# Nanobody design against a Methylocystis plasmid stabilization protein

Target, the plasmid stabilization protein from Methylocystis: MIVRYARRAERDLAFILSYLAARSPAGARQVAAHLQASIEFIAENPGGGMATRNPRLFVKVVPKYPYKIFYRLHEQVVEIVHIRHSSRRPWLK

Starting nanobody, numbered sequentially along the chain: QVQLQESGGGLVQPGGSLRLSCAASGSTVSKYVMGWYRQPPGKQREWVATILLSGFTVYADSVKGRFAISRDNAKNTVYLQMNDLKPEDTAVYYCNAFRVSRDSWGQGTQVTVSS

In silico complex, binder last:
């Protein structure tokens, strides 16, 4: 399927990657690569994510890194809606 | 395994422009997170710019607004357009391709900005 990025997802990527790259260029490359691999997985397996409360919104957890990719499915397009840092429950700290 | 060759460096006066090229062989640039890095004299290598598979670009604060990374998939080449060059931009510039936890680096091209 064709991948399209919503404006919010573009801003999220820019923020995440520029923040990480200023602190750890190697770490930023690893995160960028895992985000890209997860997006490619969504494009090839659009039903592979989990449905959210919104029936048109799906989520894919990024392996090895604390990020979630939120996306919508259209007939020929996967729309990446936003990318968020995974929340942790307080008792897991 | 992707192999990278940088070119386009040289001597330029402050305020000048250069365009660096990173030609790839052995694989296609579109499969990689591509980036530019630089090593100023006597300093550690630092990040300059990244272009994602989507074409989305991200820049270090020190070069934002002056440098532009781009990709030409047909030529299997990544570019760094450098405008309004300053003496502090003097460095060896390296191209990087990253995929599956593996870095591939070019050999570097020298950029010297001086009066």
């Amino acid at each position: 399927m064709i991948v399209r990025y919503a404006r919010r997802a573009e801003r999220d990527l820019a923020f995440i990657l520029s923040y990480l790259a200023a602190r750890s260029p190697a770490g930023a490359r690893q995160v960028a690569a895992h985000l890209q691999a997860s997006i490619e997985f969504i494009a090839e397996n659009p039903g592979g994510g989990m449905a959210t409360r919104n029936p048109r919104l799906f989520v894919k957890v990024v392996p090895k890194y604390p990020y979630k990719i939120f996306y919508r499915l259209h007939e020929q397009v996967v729309e990446i809606v936003h990318i968020r840092h995974s929340s942790r429950r307080p008792w897991l700290k | 395994q992707v192999q990278l060759q940088e070119s386009g460096g040289g001597l330029v006066q402050p305020g000048g422009s250069l365009r660096l090229s990173c030609a790839a062989s052995g694989s296609t640039v579109s499969k990689y997170v591509m980036g530019w890095y630089r090593q100023p004299p006597g300093k550690q290598r630092e990040w300059v710019a990244t272009i994602l598979l989507s074409g989305f670009t991200v820049y270090a604060d020190s070069v934002k607004g002056r440098f532009a990374i781009s990709r030409d998939n047909a030529k299997n080449t990544v570019y760094l357009q450098m405008n309004d060059l300053k003496p502090e931009d003097t460095a060896v510039y390296y191209c990087n391709a990253f995929r599956v936890s593996r870095d591939s680096w070019g050999q570097g091209t020298q950029v010297t900005v001086s009066s």

All structures and binding outcomes here come from computation, and none has been measured.

## 1. Leu53Met

With Leu53Met, predicted binding comes out stronger than for the starting design. This CDR2 position lies against the target's helical Gln36 with either side chain. Unbranched methionine may fit there more easily, though the contacts do not show why. The mutant becomes the template, the best design so far, on which further mutations are made.

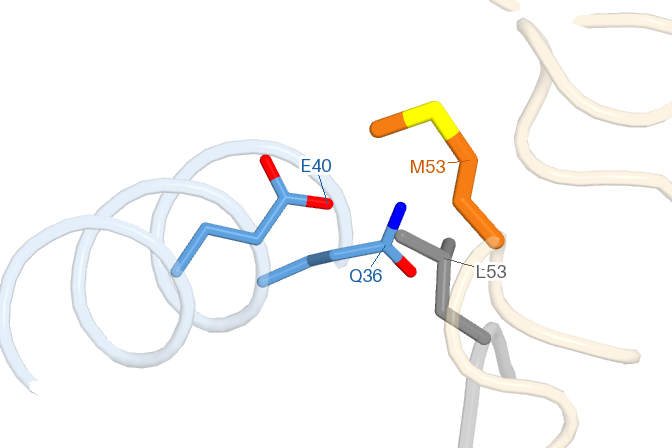
Leu53Met beside the target's Gln36 and Glu40, with the old side chain gray, the new one orange and target residues blue. Throughout, dashed lines are the polar contacts of just the one model drawn; the text counts only contacts that most of the models share.

## 2. Phe98Leu

Predicted binding after Phe98Leu is sharply reduced. In the template, the CDR3 ring covers the target's Arg29, Gln30 and Ala33, whereas the mutant cannot be placed reliably on the target. Leucine keeps the hydrophobic character, so its shape or size probably suits this stretch of helix poorly. Phe98 stays.

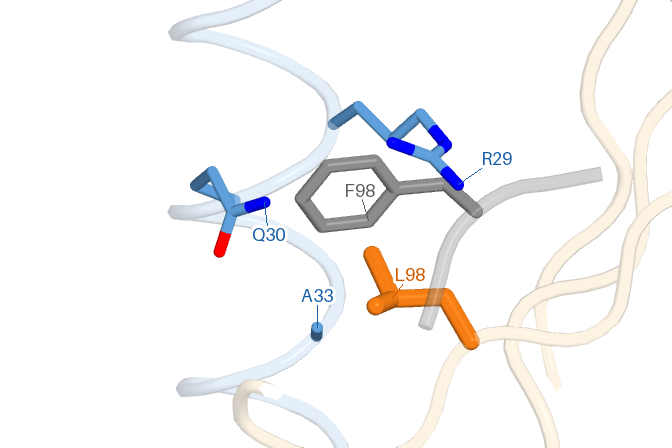
Phe98Leu with the target's Arg29, Gln30 and Ala33.

## 3. Tyr59Asp

In this binder, Tyr59Asp does not appreciably alter computed binding. The CDR2 tyrosine only grazes the target's Ser18, and aspartate makes no lasting contact. The position seems too peripheral for the added charge to matter, and the template keeps Tyr59.

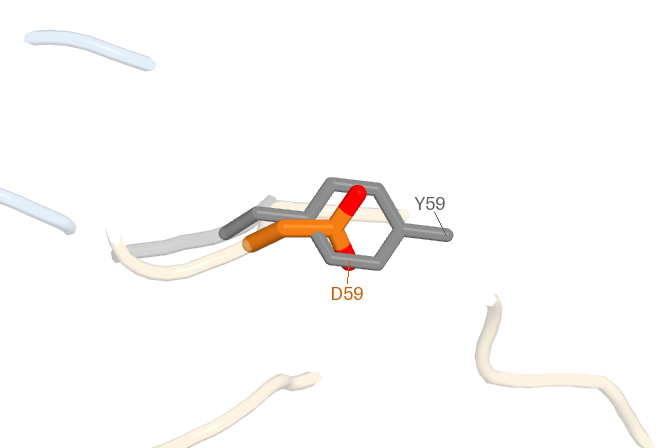
Tyr59Asp, with no target residue near enough to draw.

## 4. Met53Pro

The way I see it, Met53Pro is a large predicted gain for binding. Proline meets the target's Gln36 just as methionine does, so no new partner accounts for the result. Its ring restricts the backbone and may hold CDR2 in a favorable shape. Pro53 enters the template.

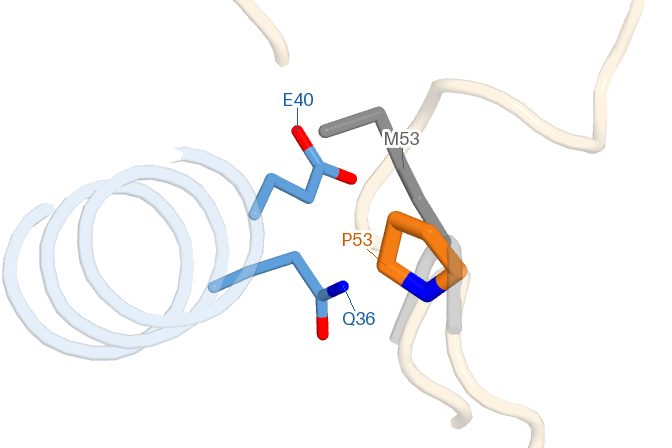
Met53Pro with the target's Gln36 and Glu40.

## 5. Phe98Leu and Asp103Asn

Binding-wise, the Phe98Leu/Asp103Asn mutant is predicted to be severely impaired. Both CDR3 residues meet the target's Arg29 in the template, Phe98 by packing and Asp103 through a salt bridge that neutral asparagine cannot form. No dependable complex emerges. Phe98Leu is already damaging alone in mutant 2, so the cost of Asp103Asn is unresolved. Neither is kept.

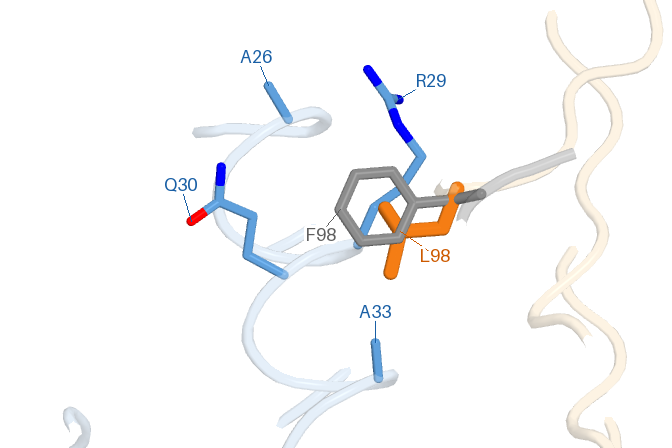
Phe98Leu in the double mutant, overlaid on the template's pose, with the target's Ala26, Arg29, Gln30 and Ala33.

## 6. Asn96Lys

The Asn96Lys mutation badly compromises predicted affinity for the target. Asn96, at the base of CDR3, rests against the target's Arg29, while the lysine mutant has no well-defined binding pose. A longer, positive side chain next to that arginine probably brings both crowding and repulsion. Asn96 is retained.

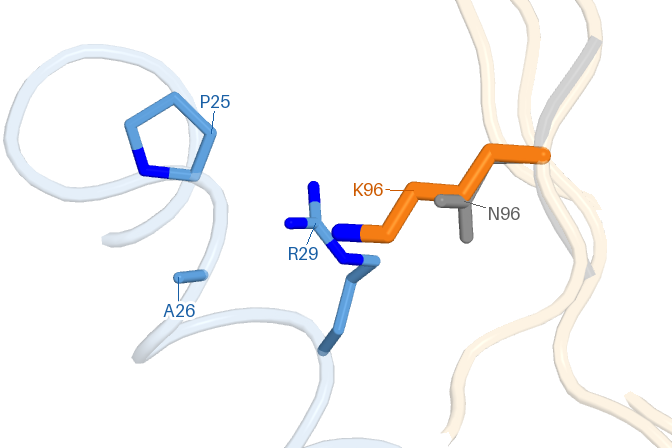
Asn96Lys overlaid on the template's pose, with the target's Pro25, Ala26 and Arg29.

## 7. Asp103Arg

With Asp103Arg, modelled binding comes out far weaker than for the template. The mutation replaces the salt-bridge partner of the target's Arg29 with a like charge, and the binder's placement becomes uncertain. Together with mutant 6, this suggests that positive charge is poorly tolerated around Arg29. Asp103 stays.

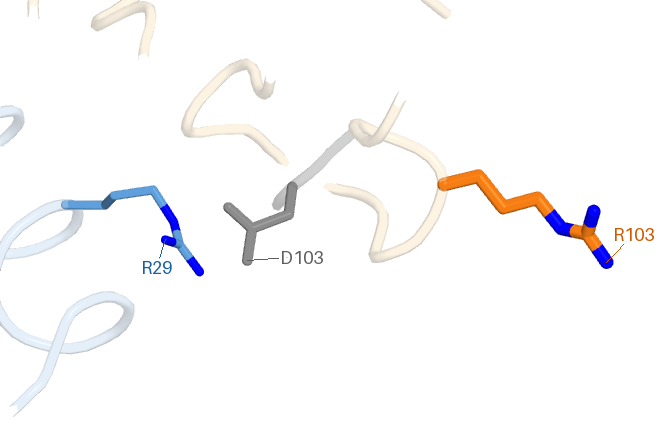
Asp103Arg overlaid on the template's pose, with the target's Arg29.

## 8. Leu52Phe and Phe98Ile

Predicted binding after Leu52Phe and Phe98Ile is improved. In CDR2, Leu52 reaches only the target's Leu17, whereas phenylalanine spans Leu13, Leu17 and Ala32, a hydrophobic patch well suited to a broad ring. Ile98 preserves the contacts with the target's Arg29, Gln30 and Ala33.

The surroundings shift too. The binder's Val33 moves from target Ala33 to Gln36, its Ser54 trades a hydrogen bond to Gln36 for packing on Tyr5, and its Arg99 gains a salt bridge to Glu40. The binder's Tyr37 loses its hydrogen bond to Arg29. This mutant alone cannot apportion the credit, and both mutations enter the template.

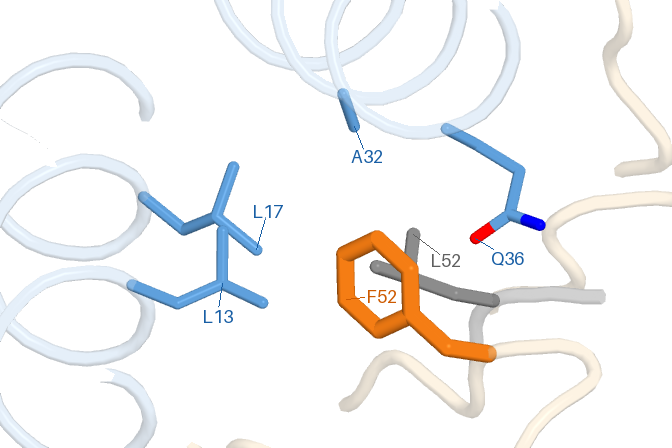
Leu52Phe with the target's Leu13, Leu17, Ala32 and Gln36.

## 9. Phe52Pro and Ser54Asp

In this binder, Phe52Pro with Ser54Asp greatly reduces predicted binding. The mutant has no trustworthy pose. Proline would give up the ring's coverage of the target's Leu13, Leu17 and Ala32 and could distort CDR2, while aspartate puts a charge where Ser54 meets target Tyr5. Either could be responsible, and both are dropped.

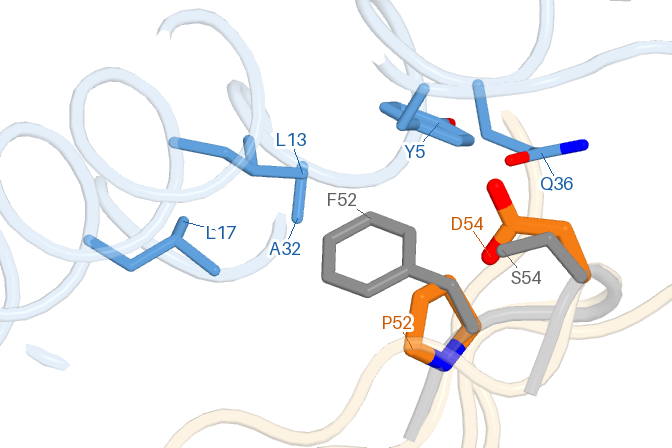
Phe52Pro and Ser54Asp overlaid on the template's pose, with the target's Tyr5, Leu13, Leu17, Ala32 and Gln36.

## 10. Ser101Asn

I read Ser101Asn as a non-event for predicted binding. Neither side chain at this CDR3 position keeps a contact with the target, which fits a neutral exchange between small polar residues. The template keeps Ser101.

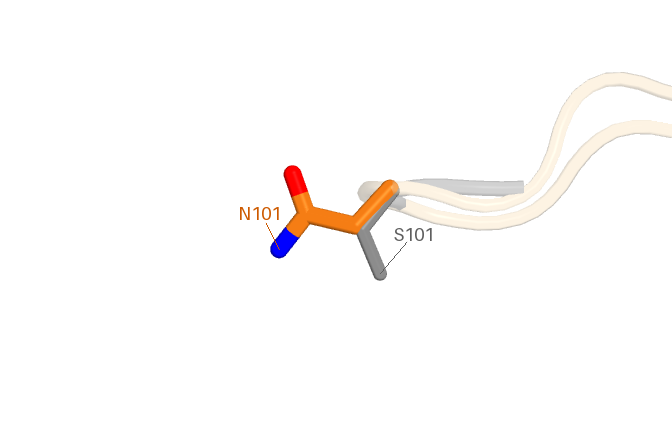
Ser101Asn, with no target residue within drawing range.

## 11. Pro53Leu and Asn96Ile

Binding-wise, the Pro53Leu/Asn96Ile mutant is heavily impaired in the model. Leu53 still meets the target's Gln36, and Ile96 still meets Arg29. Elsewhere, the binder's Phe52, Phe56 and Val58 pick up target Gln36, Tyr5 and Leu13 respectively, while its Val33, Ser54 and Ile98 lose Ala32, Tyr5 and Gln30.

Mutants 1 and 4 make the return to leucine a likely contributor, but a branched hydrophobe beside Arg29 may also cost something. Neither mutation is carried forward.

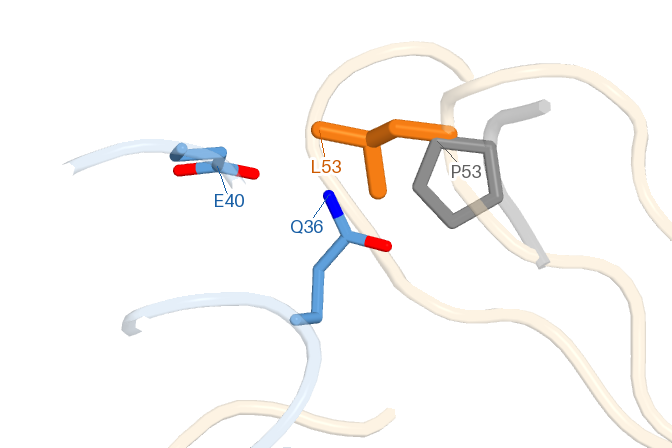
Pro53Leu with the target's Gln36 and Glu40.

## 12. Phe56Leu and Ser101Gly

The Phe56Leu and Ser101Gly mutations together spare predicted affinity for the target. Leu56 in CDR2 keeps the ring's contacts with the target's Glu10 and Leu13 and adds Tyr5, while Gly101, like serine, has no steady partner. An aliphatic side chain appears sufficient at 56, but the pair offers no advantage and the template stands.

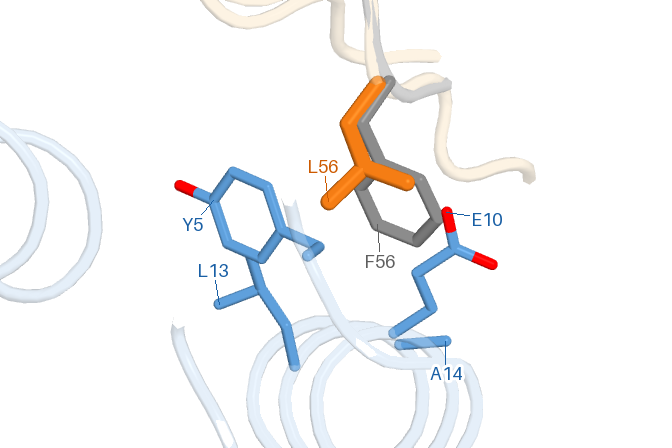
Phe56Leu with the target's Tyr5, Glu10, Leu13 and Ala14.

## 13. Asn96Phe

With Asn96Phe, computed binding comes out weaker than for the template. The ring still lies against the target's Arg29. The binder's Tyr37 gains target Ala21 and Pro25, but its Phe52 exchanges Leu17 for Gln36, its Ser54 leaves Tyr5 and its Val100 leaves Ala33. The added bulk may nudge the binder out of its preferred seat. Small, neutral, polar Asn96 remains.

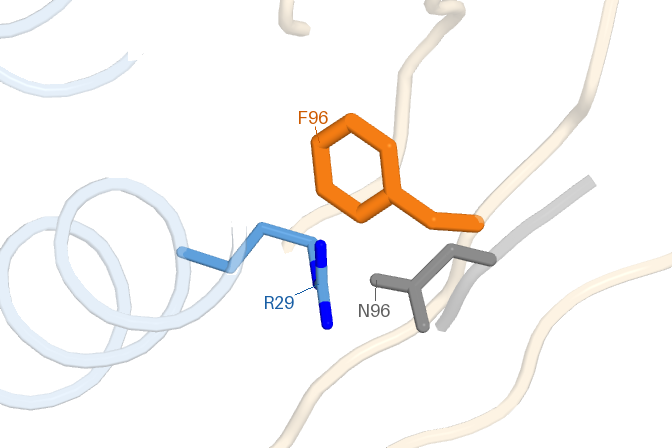
Asn96Phe with the target's Arg29.

## 14. Phe52Glu

Predicted binding after Phe52Glu is steeply reduced. Phe52 sits on the target's Leu13, Leu17 and Ala32, and the glutamate mutant finds no convincing pose. These nonpolar residues offer nothing to compensate a buried carboxylate, which likely explains the loss. Phe52 stays.

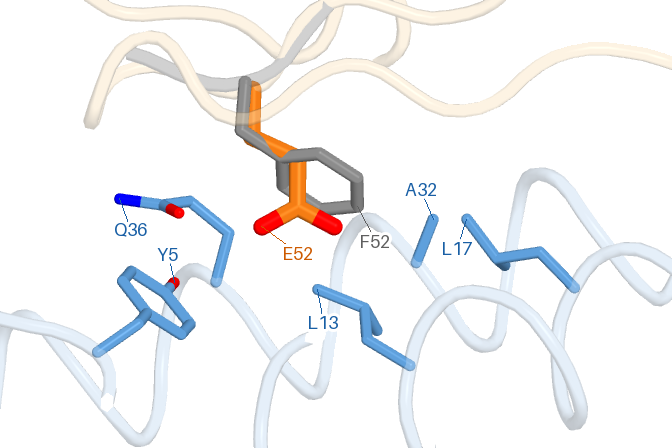
Phe52Glu overlaid on the template's pose, with the target's Tyr5, Leu13, Leu17, Ala32 and Gln36.

## 15. Ile98Phe

In this binder, Ile98Phe strongly reduces modelled binding. Both residues contact the target's Arg29, Gln30 and Ala33. With the ring restored, the binder's Phe52 gains target Gln36, while its Ser54 loses Tyr5 and its Asn96 loses Arg29. These small shifts hardly explain so large a drop.

The reversion does show that the model prefers Ile98 when Phe52 is present. Phe98 works alongside Leu52, so the two rings may demand incompatible fits. Smaller size is not sufficient in itself, given how Leu98 fares in earlier templates. Ile98 is kept.

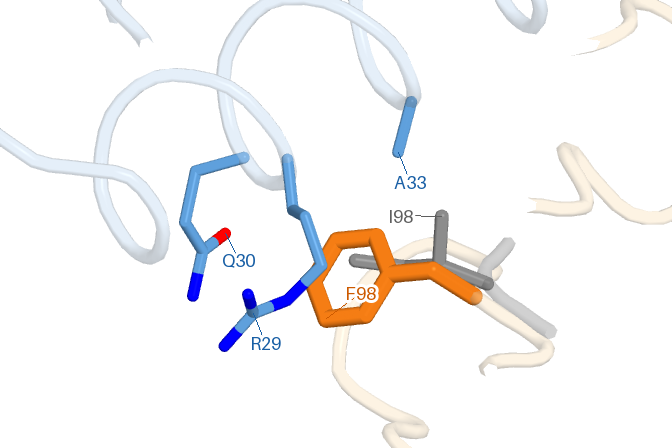
Ile98Phe with the target's Arg29, Gln30 and Ala33.

## 16. Arg99Lys

To my eye, Arg99Lys is a non-event for computed binding. Arg99 in CDR3 forms a salt bridge with the target's Glu40, whereas lysine merely brushes Ala33. The binder's Asn96 also loses touch with Arg29. The bridge seems to add little, perhaps because water competes for it. The template keeps Arg99.

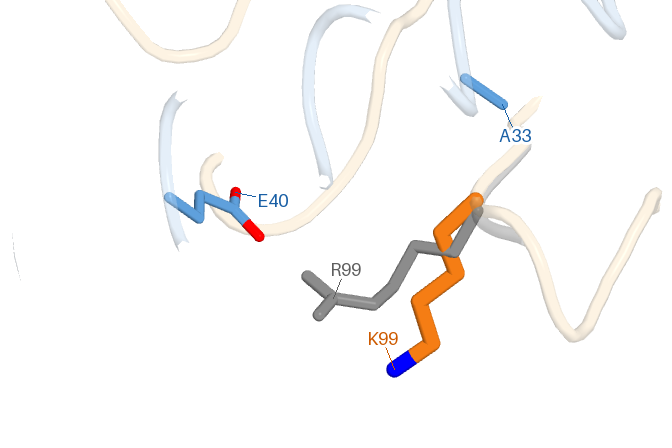
Arg99Lys with the target's Ala33 and Glu40.

## The final design

The best design is mutant 8, which differs from the start by Leu52Phe, Leu53Pro and Phe98Ile. It is predicted to bind far better than the starting nanobody, and its interface is modelled with confidence.

Final sequence: QVQLQESGGGLVQPGGSLRLSCAASGSTVSKYVMGWYRQPPGKQREWVATIFPSGFTVYADSVKGRFAISRDNAKNTVYLQMNDLKPEDTAVYYCNAIRVSRDSWGQGTQVTVSS

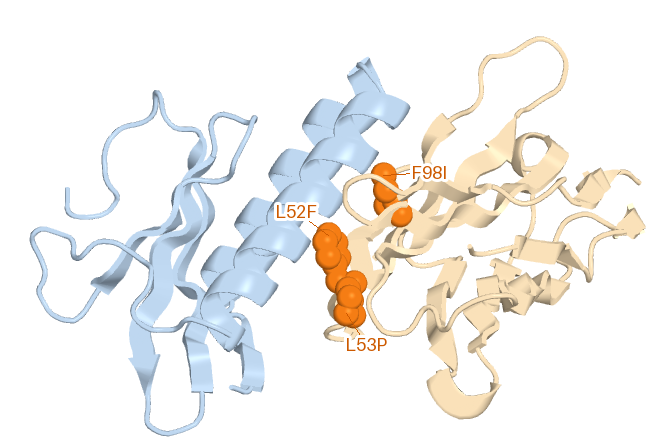
The whole final complex, with the target pale blue, the binder pale orange and side chains that differ from the start as orange spheres.

## What this target wants from a binder

The predictions favor a binder that covers the target's hydrophobic helical patch and accommodates its Arg29. On the patch formed by Leu13, Leu17 and Ala32, they favor a hydrophobe at binder position 52, best seen as Phe52 paired with Ile98 over target Arg29, Gln30 and Ala33. At binder position 53, against target Gln36, proline is preferred to methionine, and methionine to leucine.

Around the target's Arg29, they favor acidic Asp103 and small, neutral Asn96. The binder's framework Tyr37 and Trp105 also pack on that arginine, and its Trp47 covers target Ser18 and Ala21, though none of these is varied here. Binder positions 59 and 101 tolerate the changes tried, position 56 appears to accept leucine, and the salt bridge from Arg99 looks dispensable.

The predictions argue against positive charge at binder position 96 or 103, a bulky hydrophobe at 96, glutamate at 52, the Pro52/Asp54 pair, leucine at 98, and phenylalanine at both 52 and 98.